The target is thioredoxin from Bacillota.

Target sequence: MTLKKNILNVFLVIMIEEININQLEKLIENKEDFILQISLEQCPYCLELRSIEEDLVTENSITIYEYTVKTKNDNDIDYITSILPSLQYYPSIYKFTDGKFTNELDLSEWNDLEERLINWLDKNKIN

Starting minibinder: QTPDERAIRRAAERFAAEGPDDEELHQMMLELHEELEDPKLKRKAGSMTSKAARKFLREVLAQ

The two are predicted to dock like this:
Amino acid sequence: MTLKKNILNVFLVIMIEEININQLEKLIENKEDFILQISLEQCPYCLELRSIEEDLVTENSITIYEYTVKTKNDNDIDYITSILPSLQYYPSIYKFTDGKFTNELDLSEWNDLEERLINWLDKNKIN
Amino acid sequence: QTPDERAIRRAAERFAAEGPDDEELHQMMLELHEELEDPKLKRKAGSMTSKAARKFLREVLAQ
């Protein structure tokens, strides 16, 4: 698999934590700082991004909370759209500060994703 | 008209004719994604929200 999981500070990785809408609402209500990733079931670019994230090594442990939109029976899409009215593409990654969207990784370009993701996460990591 | 422009036009006409729900639209956009050659158009087709896809296809029809 990847060399970096066995060599570099093996416990400094991106943790992807899938959340439901209630958990997301609580993060926002509690005015937390967090990184949110929105994905769609059966989305080819979401699968590619996840593969990159699983192989990534960072200088600090980083948690990304992920909400996955369902193509069938997703009753919560209206809420997602209300807090992220600019959402146009899956996947998307957002920084929340004090429970509010403040920054987005530009994923309209699909090159150099590993380097761009590392740089964006370092810039926007929770401290 | 390029082959990608023809594929996009066909998808828009199908959208107008069939009135797909979100699940059906998602499958239509994945089919379009497979047909397209331009990487930027492929990225767009394969990843748009249903709202964005409907807006995109309606704009194509308005041309």
């Amino acid at each position: 698999m990847t060399l970096k999981k066995n060599i570099l500070n093996v416990f400094l990785v991106i943790m992807i934590e899938e959340i439901n809408i209630n958990q997301l609402e609580k993060l926002i209500e509690n005015k937390e700082d967090f990184i949110l990733q929105i994905s769609l079931e059966q989305c080819p670019y979401c699968l590619e991004l996840r593969s990159i994230e699983e192989d990534l090594v960072t200088e600090n442990s980083i948690t990304i909370y992920e909400y996955t939109v369902k193509t069938k029976n997703d009753n919560d899409i209206d809420y997602i759209t209300s807090i992220l009215p600019s959402l146009q593409y899956y996947p998307s990654i957002y920084k929340f500060t004090d429970g509010k969207f403040t920054n987005e990784l530009d994923l309209s370009e699909w090159n150099d994703l590993e380097e761009r993701l590392i740089n964006w996460l370092d810039k926007n990591k929770i401290n | 008209q390029t082959p990608d422009e023809r594929a996009i036009r066909r998808a828009a006409e199908r959208f107008a004719a069939e009135g797909p729900d979100d699940e059906e639209l998602h499958q239509m956009m994945l089919e379009l994604h497979e047909e397209l050659e331009d990487p930027k158009l492929k990225r767009k087709a394969g990843s748009m929200t249903s709202k964005a896809a409907r807006k995109f296809l309606r704009e194509v029809l308005a041309q």

The structures and binding effects described here, however plausible, are computed and not measured.

Here L30K and R43E, made in the starting binder, sharply lower predicted binding. L30 originally rests on the target's P44, while R43 lies against the target's Y45 and W110 and hydrogen-bonds to the backbone of Y90 and L107. The variant cannot be placed reliably on the target. Lysine brings charge to a nonpolar contact, and glutamate cannot donate hydrogen bonds as arginine does, so either could be responsible. The starting design remains the template, the best design so far, from which each variant is made.

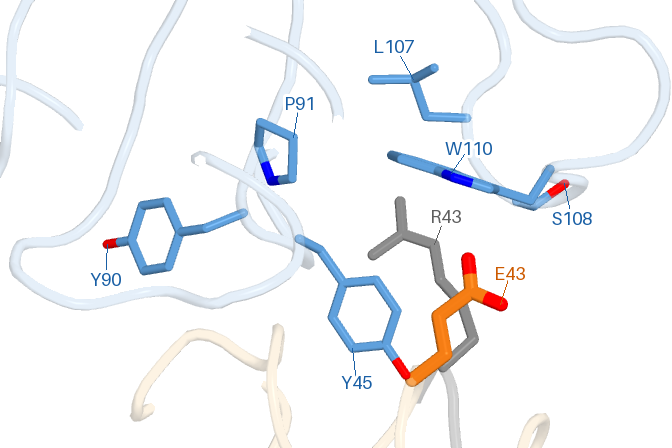
R43E is shown with the old side chain in gray, the new one in orange, and target residues including Y45, Y90, L107 and W110 in blue. Here and below, any dashes link polar atoms that lie close in one sampled model; only those that persist from model to model count as bonds in the text.

E23D with S47V is a large predicted loss for binding. The binder's E23, in helix 2, touches the target's K72. S47 sits in a loop, contacting the target's Y89 and forming a main-chain hydrogen bond with Y90. No dependable complex emerges, though a branched valine might crowd this close approach of the backbones.

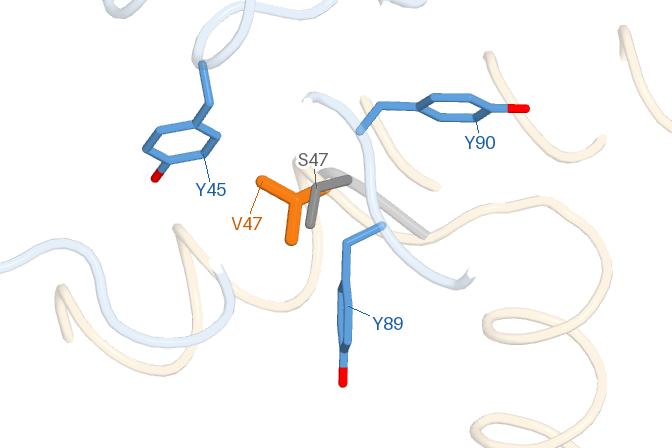
S47V is shown with the target's Y45, Y89 and Y90.

The K42L and S47D variant is built from the template. Toward the target, it is predicted to be much the weaker binder. K42, in binder helix 3, only grazes the target's Y45. The new binding arrangement is uncertain, but aspartate at 47 could be costly because it puts charge beside aromatic rings and backbone.

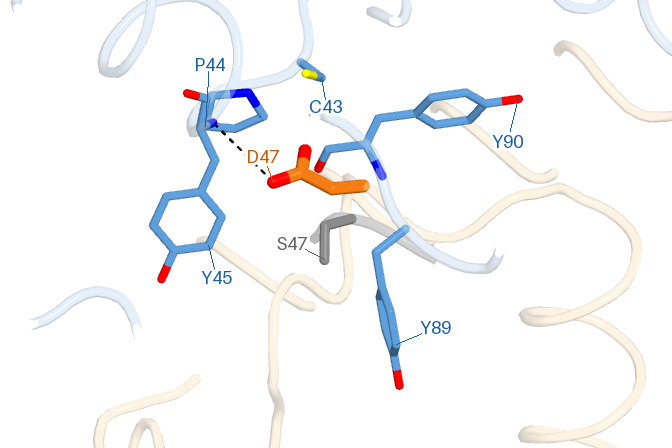
S47D is shown with the target's C43, P44, Y45, Y89 and Y90.

Here E23D and S47E greatly reduce predicted binding. Again there is no trustworthy model of the complex. Glutamate is longer and more flexible than aspartate, yet this pairing also fails, hinting that binder position 47 has little room.

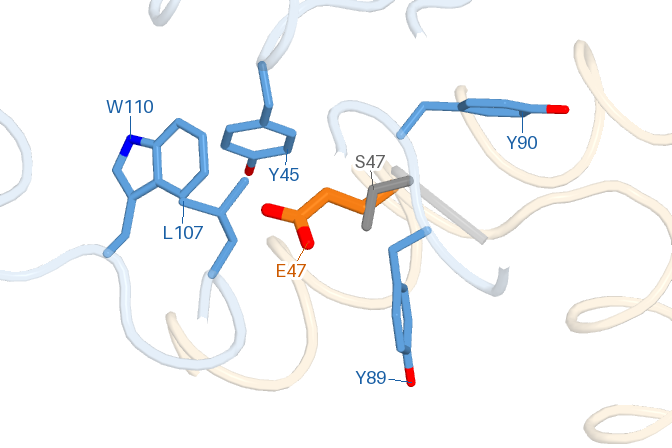
S47E is shown with the target's Y45, Y89, Y90, L107 and W110.

E23Q with S47V is a heavy loss for computed binding. Glutamine keeps the length of E23 without its charge, but the binder still finds no convincing placement. Every variant that enlarges S47 has fared badly, which casts suspicion on that position, although each carries a second replacement.

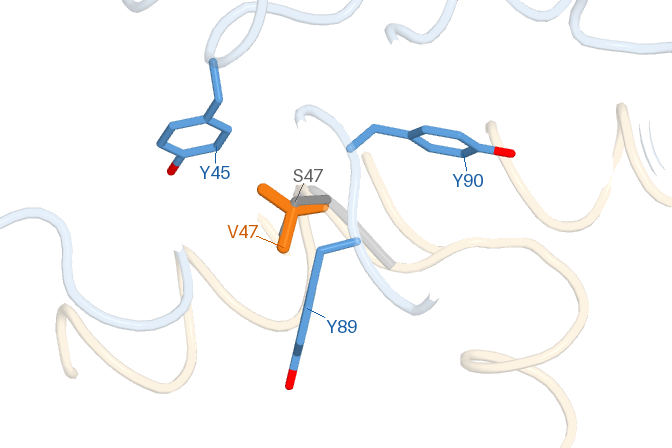
S47V is shown beside the target's Y45, Y89 and Y90.

The T49D and A52L variant is built from the template and is predicted to be the stronger binder. In the binder's loop, T49 touches the target's L87, Q88 and Y90 and pairs its backbone with Q88. D49 instead contacts the target's L40, I77 and Y90 and hydrogen-bonds to Y90, whose hydroxyl is a natural partner for a carboxylate. L52, in helix 4, keeps alanine's contact with the target's Q88 using a larger nonpolar side chain.

Elsewhere, the binder's H26 gains contact with the target's Q42 and a hydrogen bond to its backbone. These gains appear to outweigh M48 leaving the target's Y89 and the binder's D22 approaching the like-charged D74. Both replacements enter the template.

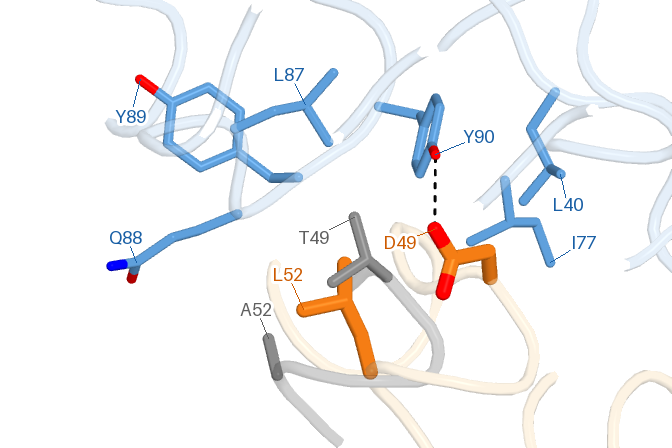
T49D and A52L are shown with the target's L40, I77, L87, Q88, Y89 and Y90.

Here E23D and S50A lower predicted binding. D23 forms a salt bridge with the target's K72 and a hydrogen bond to T71, while A50 gives up serine's faint contact with the target's T71, D74 and I77. These changes look favorable on balance and do not explain the decline. An exposed salt bridge may be worth little when water competes for both charges.

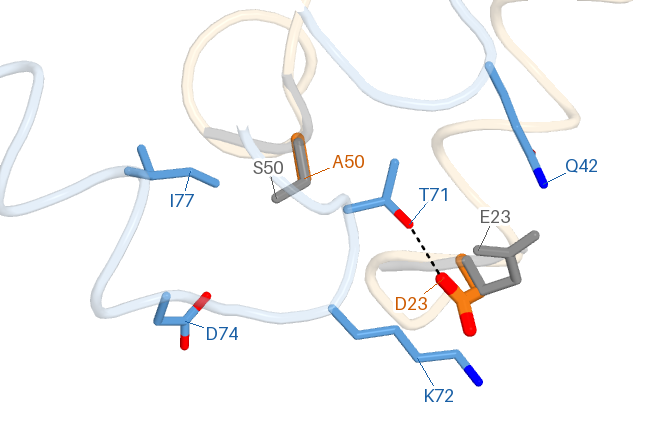
E23D and S50A are shown with the target's Q42, T71, K72, D74 and I77.

S47G with K51R is a predicted gain for binding. G47 sheds serine's contact with the target's Y89 and an extra hydrogen bond to the Y90 backbone, but keeps the main-chain bond to Y90. R51 leans on the target's I77 as lysine does, without lysine's salt bridge to D78.

The binder's R43 gains a hydrogen bond to the backbone of the target's P91. D22 moves away from the target's D74, and D49 leaves I77. Glycine, having no side chain, may let the loop settle more comfortably, which fits the poor results with larger residues, but R51 could also contribute. The template takes on both replacements.

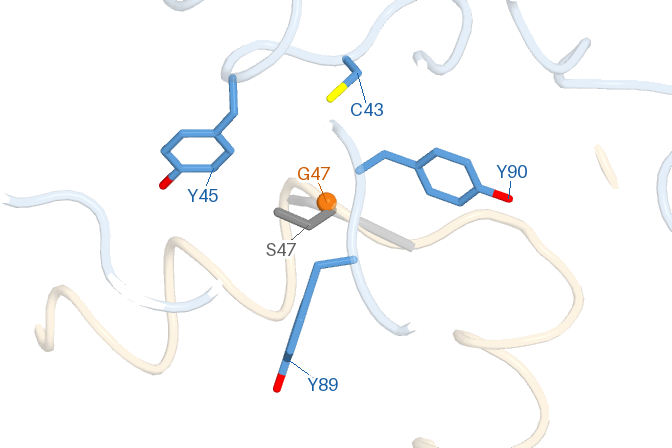
S47G is shown with the target's C43, Y45, Y89 and Y90.

The E23V and R43Y variant is built from this new template. Toward the target, it is expected to be far weaker. V23 contacts the target's K72, which E23 now only brushes. Y43 fits against the target's Y45, Y89, L107, S108 and W110 and keeps the bond to P91, but loses arginine's hydrogen bonds to Y45, Y90 and L107. The binder's H26 and Q27 also release the target's Q42. Aromatic bulk seems a poor substitute for arginine's ability to donate hydrogen bonds in several directions.

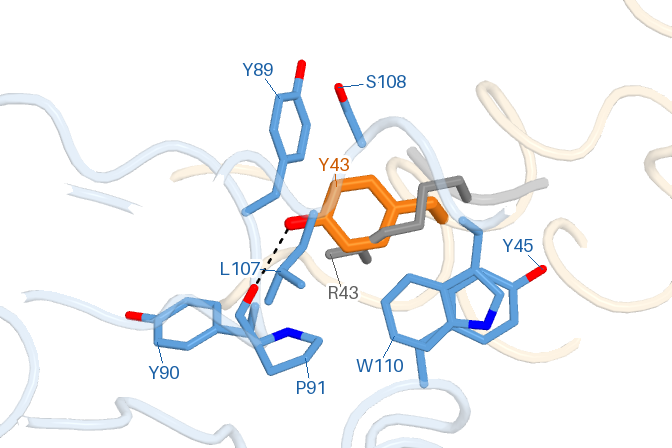
R43Y is shown with the target's Y45, Y89, Y90, P91, L107, S108 and W110.

Here Q27R and G46A cut predicted binding severely. R27 loses glutamine's hydrogen bond to the target's Q42 and finds no lasting partner. A46 presses on the target's P44 and Y45, which glycine hardly touches. Meanwhile the binder's K42 and R43 lose their backbone hydrogen bonds to Y45, and H33 leaves P44. Even a methyl group may be enough to wedge helix 3 out of position.

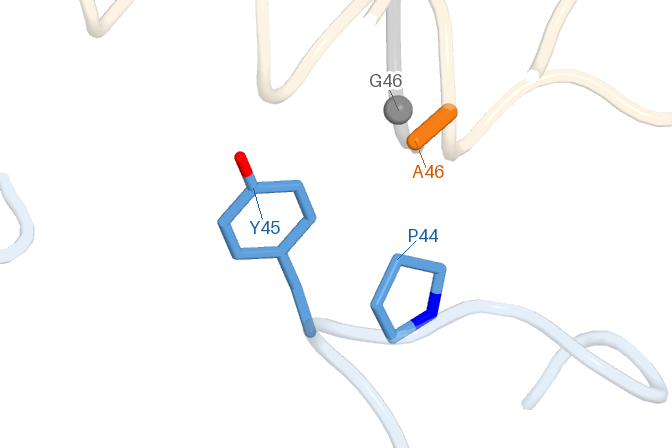
G46A is shown with the target's P44 and Y45.

K40R with G46Y is a major predicted loss for binding. K40 only skims the target's E109, whereas R40 touches and hydrogen-bonds to S108. Y46 lies against the target's P44 and Y45. Despite these additions, the binder's H26 loses the target's L40 and its bonds to the backbone of E41 and Q42. A ring at 46 probably shifts the binder at the expense of existing contacts.

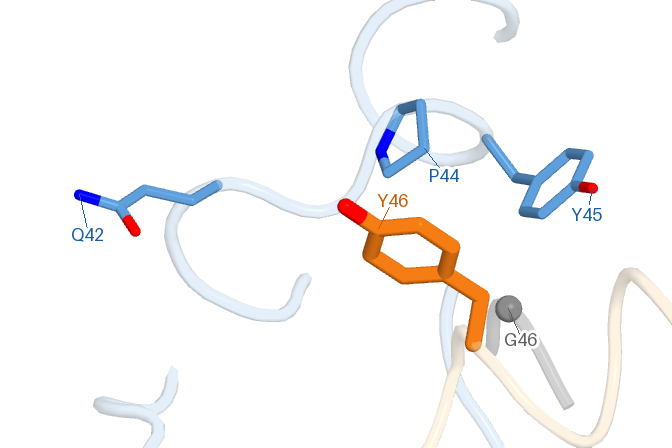
G46Y is shown with the target's Q42, P44 and Y45.

The H26F and G46H variant is built from the template and is predicted to bind much more weakly. H26 nestles among the target's L40, Q42 and T71, hydrogen-bonding to the backbone of E41 and Q42. Phenylalanine has no ring nitrogens for such bonds and retains only contact with Q42. H46 meets the target's P44 and Y45, while the binder's L30 and H33 lose P44 and Q27 loses Q42. Either replacement could do harm, and added bulk at 46 again accompanies lost contacts elsewhere.

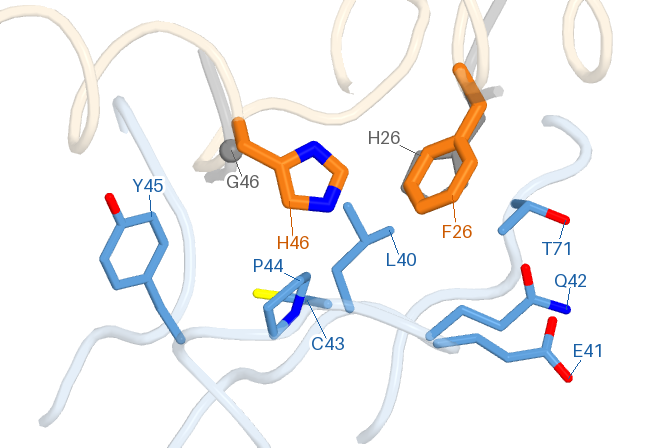
H26F and G46H are shown with the target's L40, E41, Q42, C43, P44, Y45 and T71.

Here G47Q and R51A markedly weaken predicted binding. Q47 keeps the main-chain bond to the target's Y90 and adds packing against Y45, Y89 and Y90, while A51 no longer reaches the target's I77. The binder's K42 and R43 lose their backbone bonds to Y45, and R43 loses its bond to Y90. Glutamine appears to displace its neighbors, though the missing arginine may matter too.

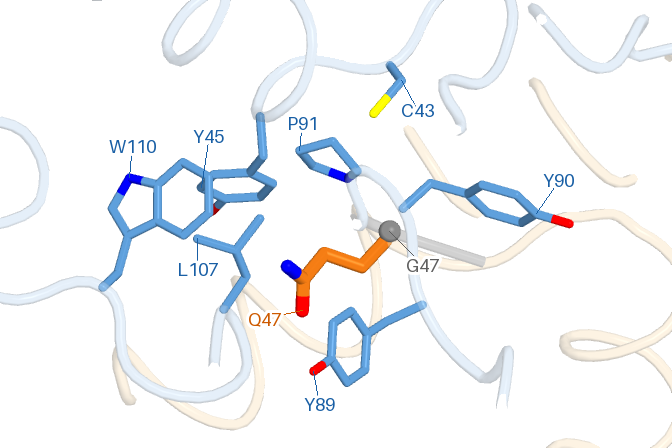
G47Q is shown with the target's C43, Y45, Y89, Y90, P91, L107 and W110.

K42E with K44R is a loss for modelled binding. E42 preserves the hydrogen bond to the target's Y45, which uses the binder's backbone, and neither lysine nor arginine at 44 holds a steady contact. The binder's D49 and R51 even regain the target's I77 and D78, respectively. The contacts leave this result unexplained, although added negative charge may suit this acidic target poorly.

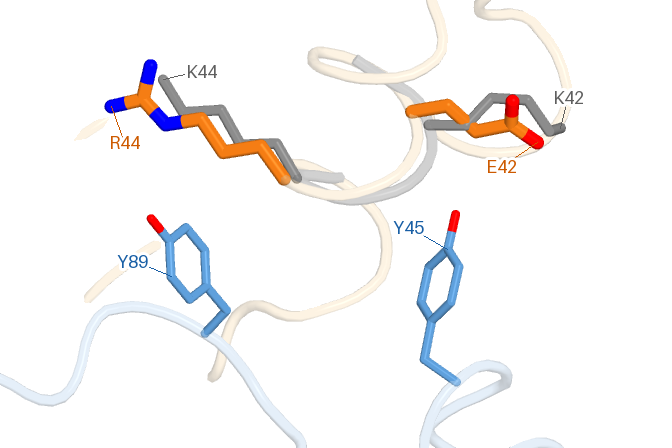
K42E and K44R are shown with the target's Y45 and Y89.

The K42R and K44H variant is built from the template. Toward the target, it is predicted to be the weaker binder. R42 keeps the backbone bond to the target's Y45, H44 has no stable partner, and the binder's E23 gains a hydrogen bond to the target's T71. The contacts again offer no explanation. Since position 42 stays positive this time, charge reversal there cannot account for both declines.

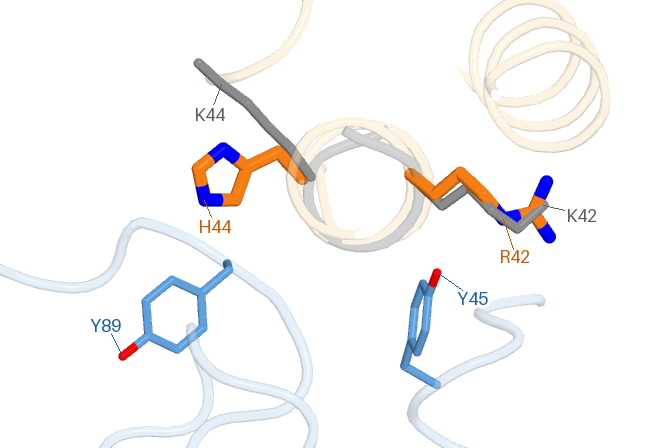
K42R and K44H are shown with the target's Y45 and Y89.

Here E23D and H26M reduce predicted binding. D23 again forms a salt bridge with the target's K72. M26 touches only the target's T71, giving up L40 and histidine's backbone partners E41 and Q42, and the binder's Q27 loses Q42 as well. The salt bridge apparently cannot compensate for this polar network.

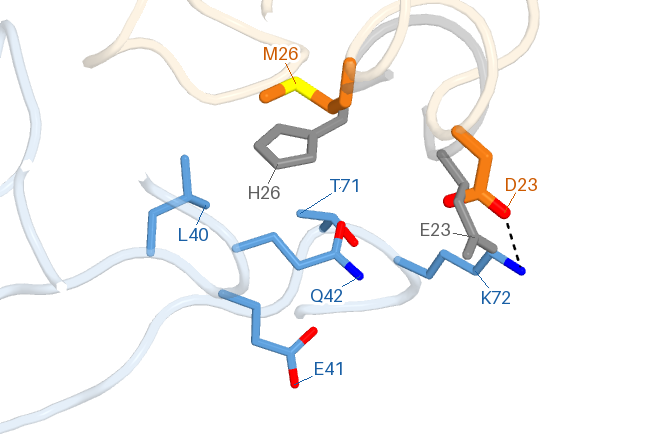
H26M and E23D are shown with the target's L40, E41, Q42, T71 and K72.

G47Q with D49Q is a large loss for predicted binding. In the template, both binder positions hydrogen-bond to the target's Y90, and D49 also touches L40. The variant yields no credible complex. Crowding at 47 and losing the carboxylate at 49 might together unsettle the loop.

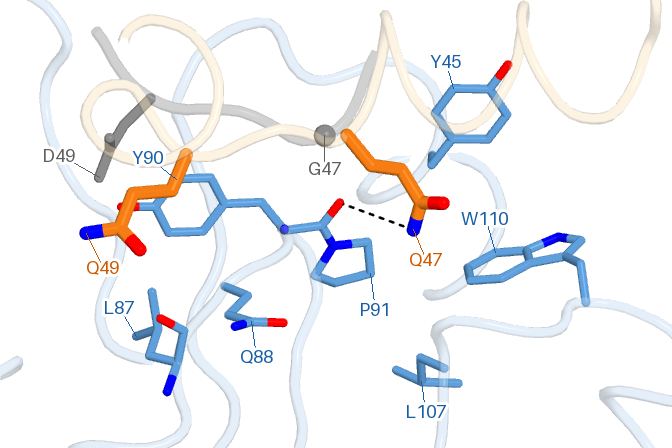
G47Q and D49Q are shown with the target's Y45, L87, Q88, Y90, P91, L107 and W110.

The H26L and L52A variant is built from the template and is computed to be the weaker binder. Like methionine, L26 retains only the target's T71, and the binder's Q27 again loses Q42. A52 falls short of the target's Q88. The effects cannot be separated, but every nonpolar substitute for H26 has lost its hydrogen bonds, suggesting that this site needs a polar side chain.

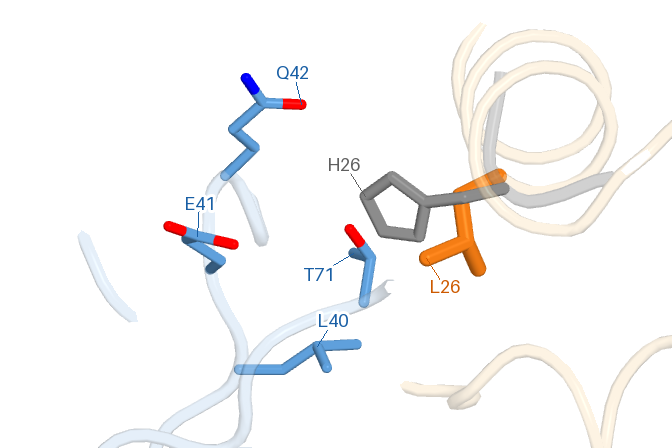
H26L is shown with the target's L40, E41, Q42 and T71.

Here E37S and D49T lower predicted binding. Binder position 37, in a loop, has no lasting target contact with either residue. T49 returns to the target's L87 and Q88, hydrogen-bonding to the Q88 backbone, but gives up L40 and the bond to Y90. The binder's H26 loses the target's Q42, and R43 loses P91. Because L52 is still present, this supports a contribution from aspartate itself, although an indirect effect of E37S remains possible.

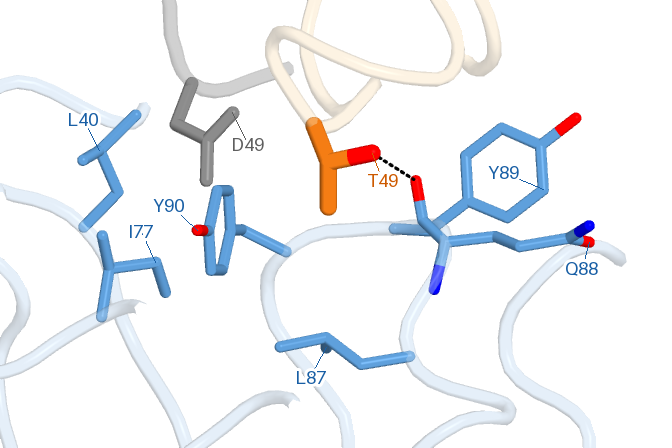
D49T is shown with the target's L40, I77, L87, Q88, Y89 and Y90.

The best design overall carries S47G, T49D, K51R and A52L. It is predicted to bind far better than the starting design, through a confidently modelled interface.

Final sequence: QTPDERAIRRAAERFAAEGPDDEELHQMMLELHEELEDPKLKRKAGGMDSRLARKFLREVLAQ

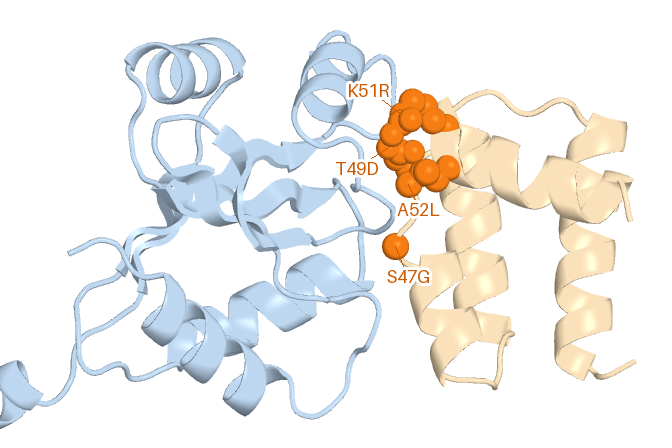
The final complex is shown with the target in pale blue, the binder in pale orange, and the side chains that differ from the start as orange spheres.

Against this thioredoxin, the predictions favor a binder that approaches closely and hydrogen-bonds to exposed backbone. Arginine suits binder position 43, where it lies against the target's Y45, Y89 and W110 and bonds to the backbone of Y90, P91 and L107. Histidine at 26 and glutamine at 27 supply polar groups for the target's E41 and Q42, while the binder's L30 and H33 cover P44 and Y45. Glycine is favored at 46 and 47, apparently leaving room for backbone bonds to the target's Y45 and Y90. Aspartate at 49 engages Y90, and long side chains at 51 and 52, arginine and leucine, reach the target's I77 and Q88.

Since the replacements all come in pairs, these individual preferences are inferences. The predictions argue against bulk at binder positions 46 and 47, nonpolar residues at 26, and replacing R43, and they show no benefit from swapping the lysines at 42 and 44. They do not reward an extra salt bridge or packing contact that comes at the cost of the hydrogen bonds to the target's Q42, Y45 and Y90.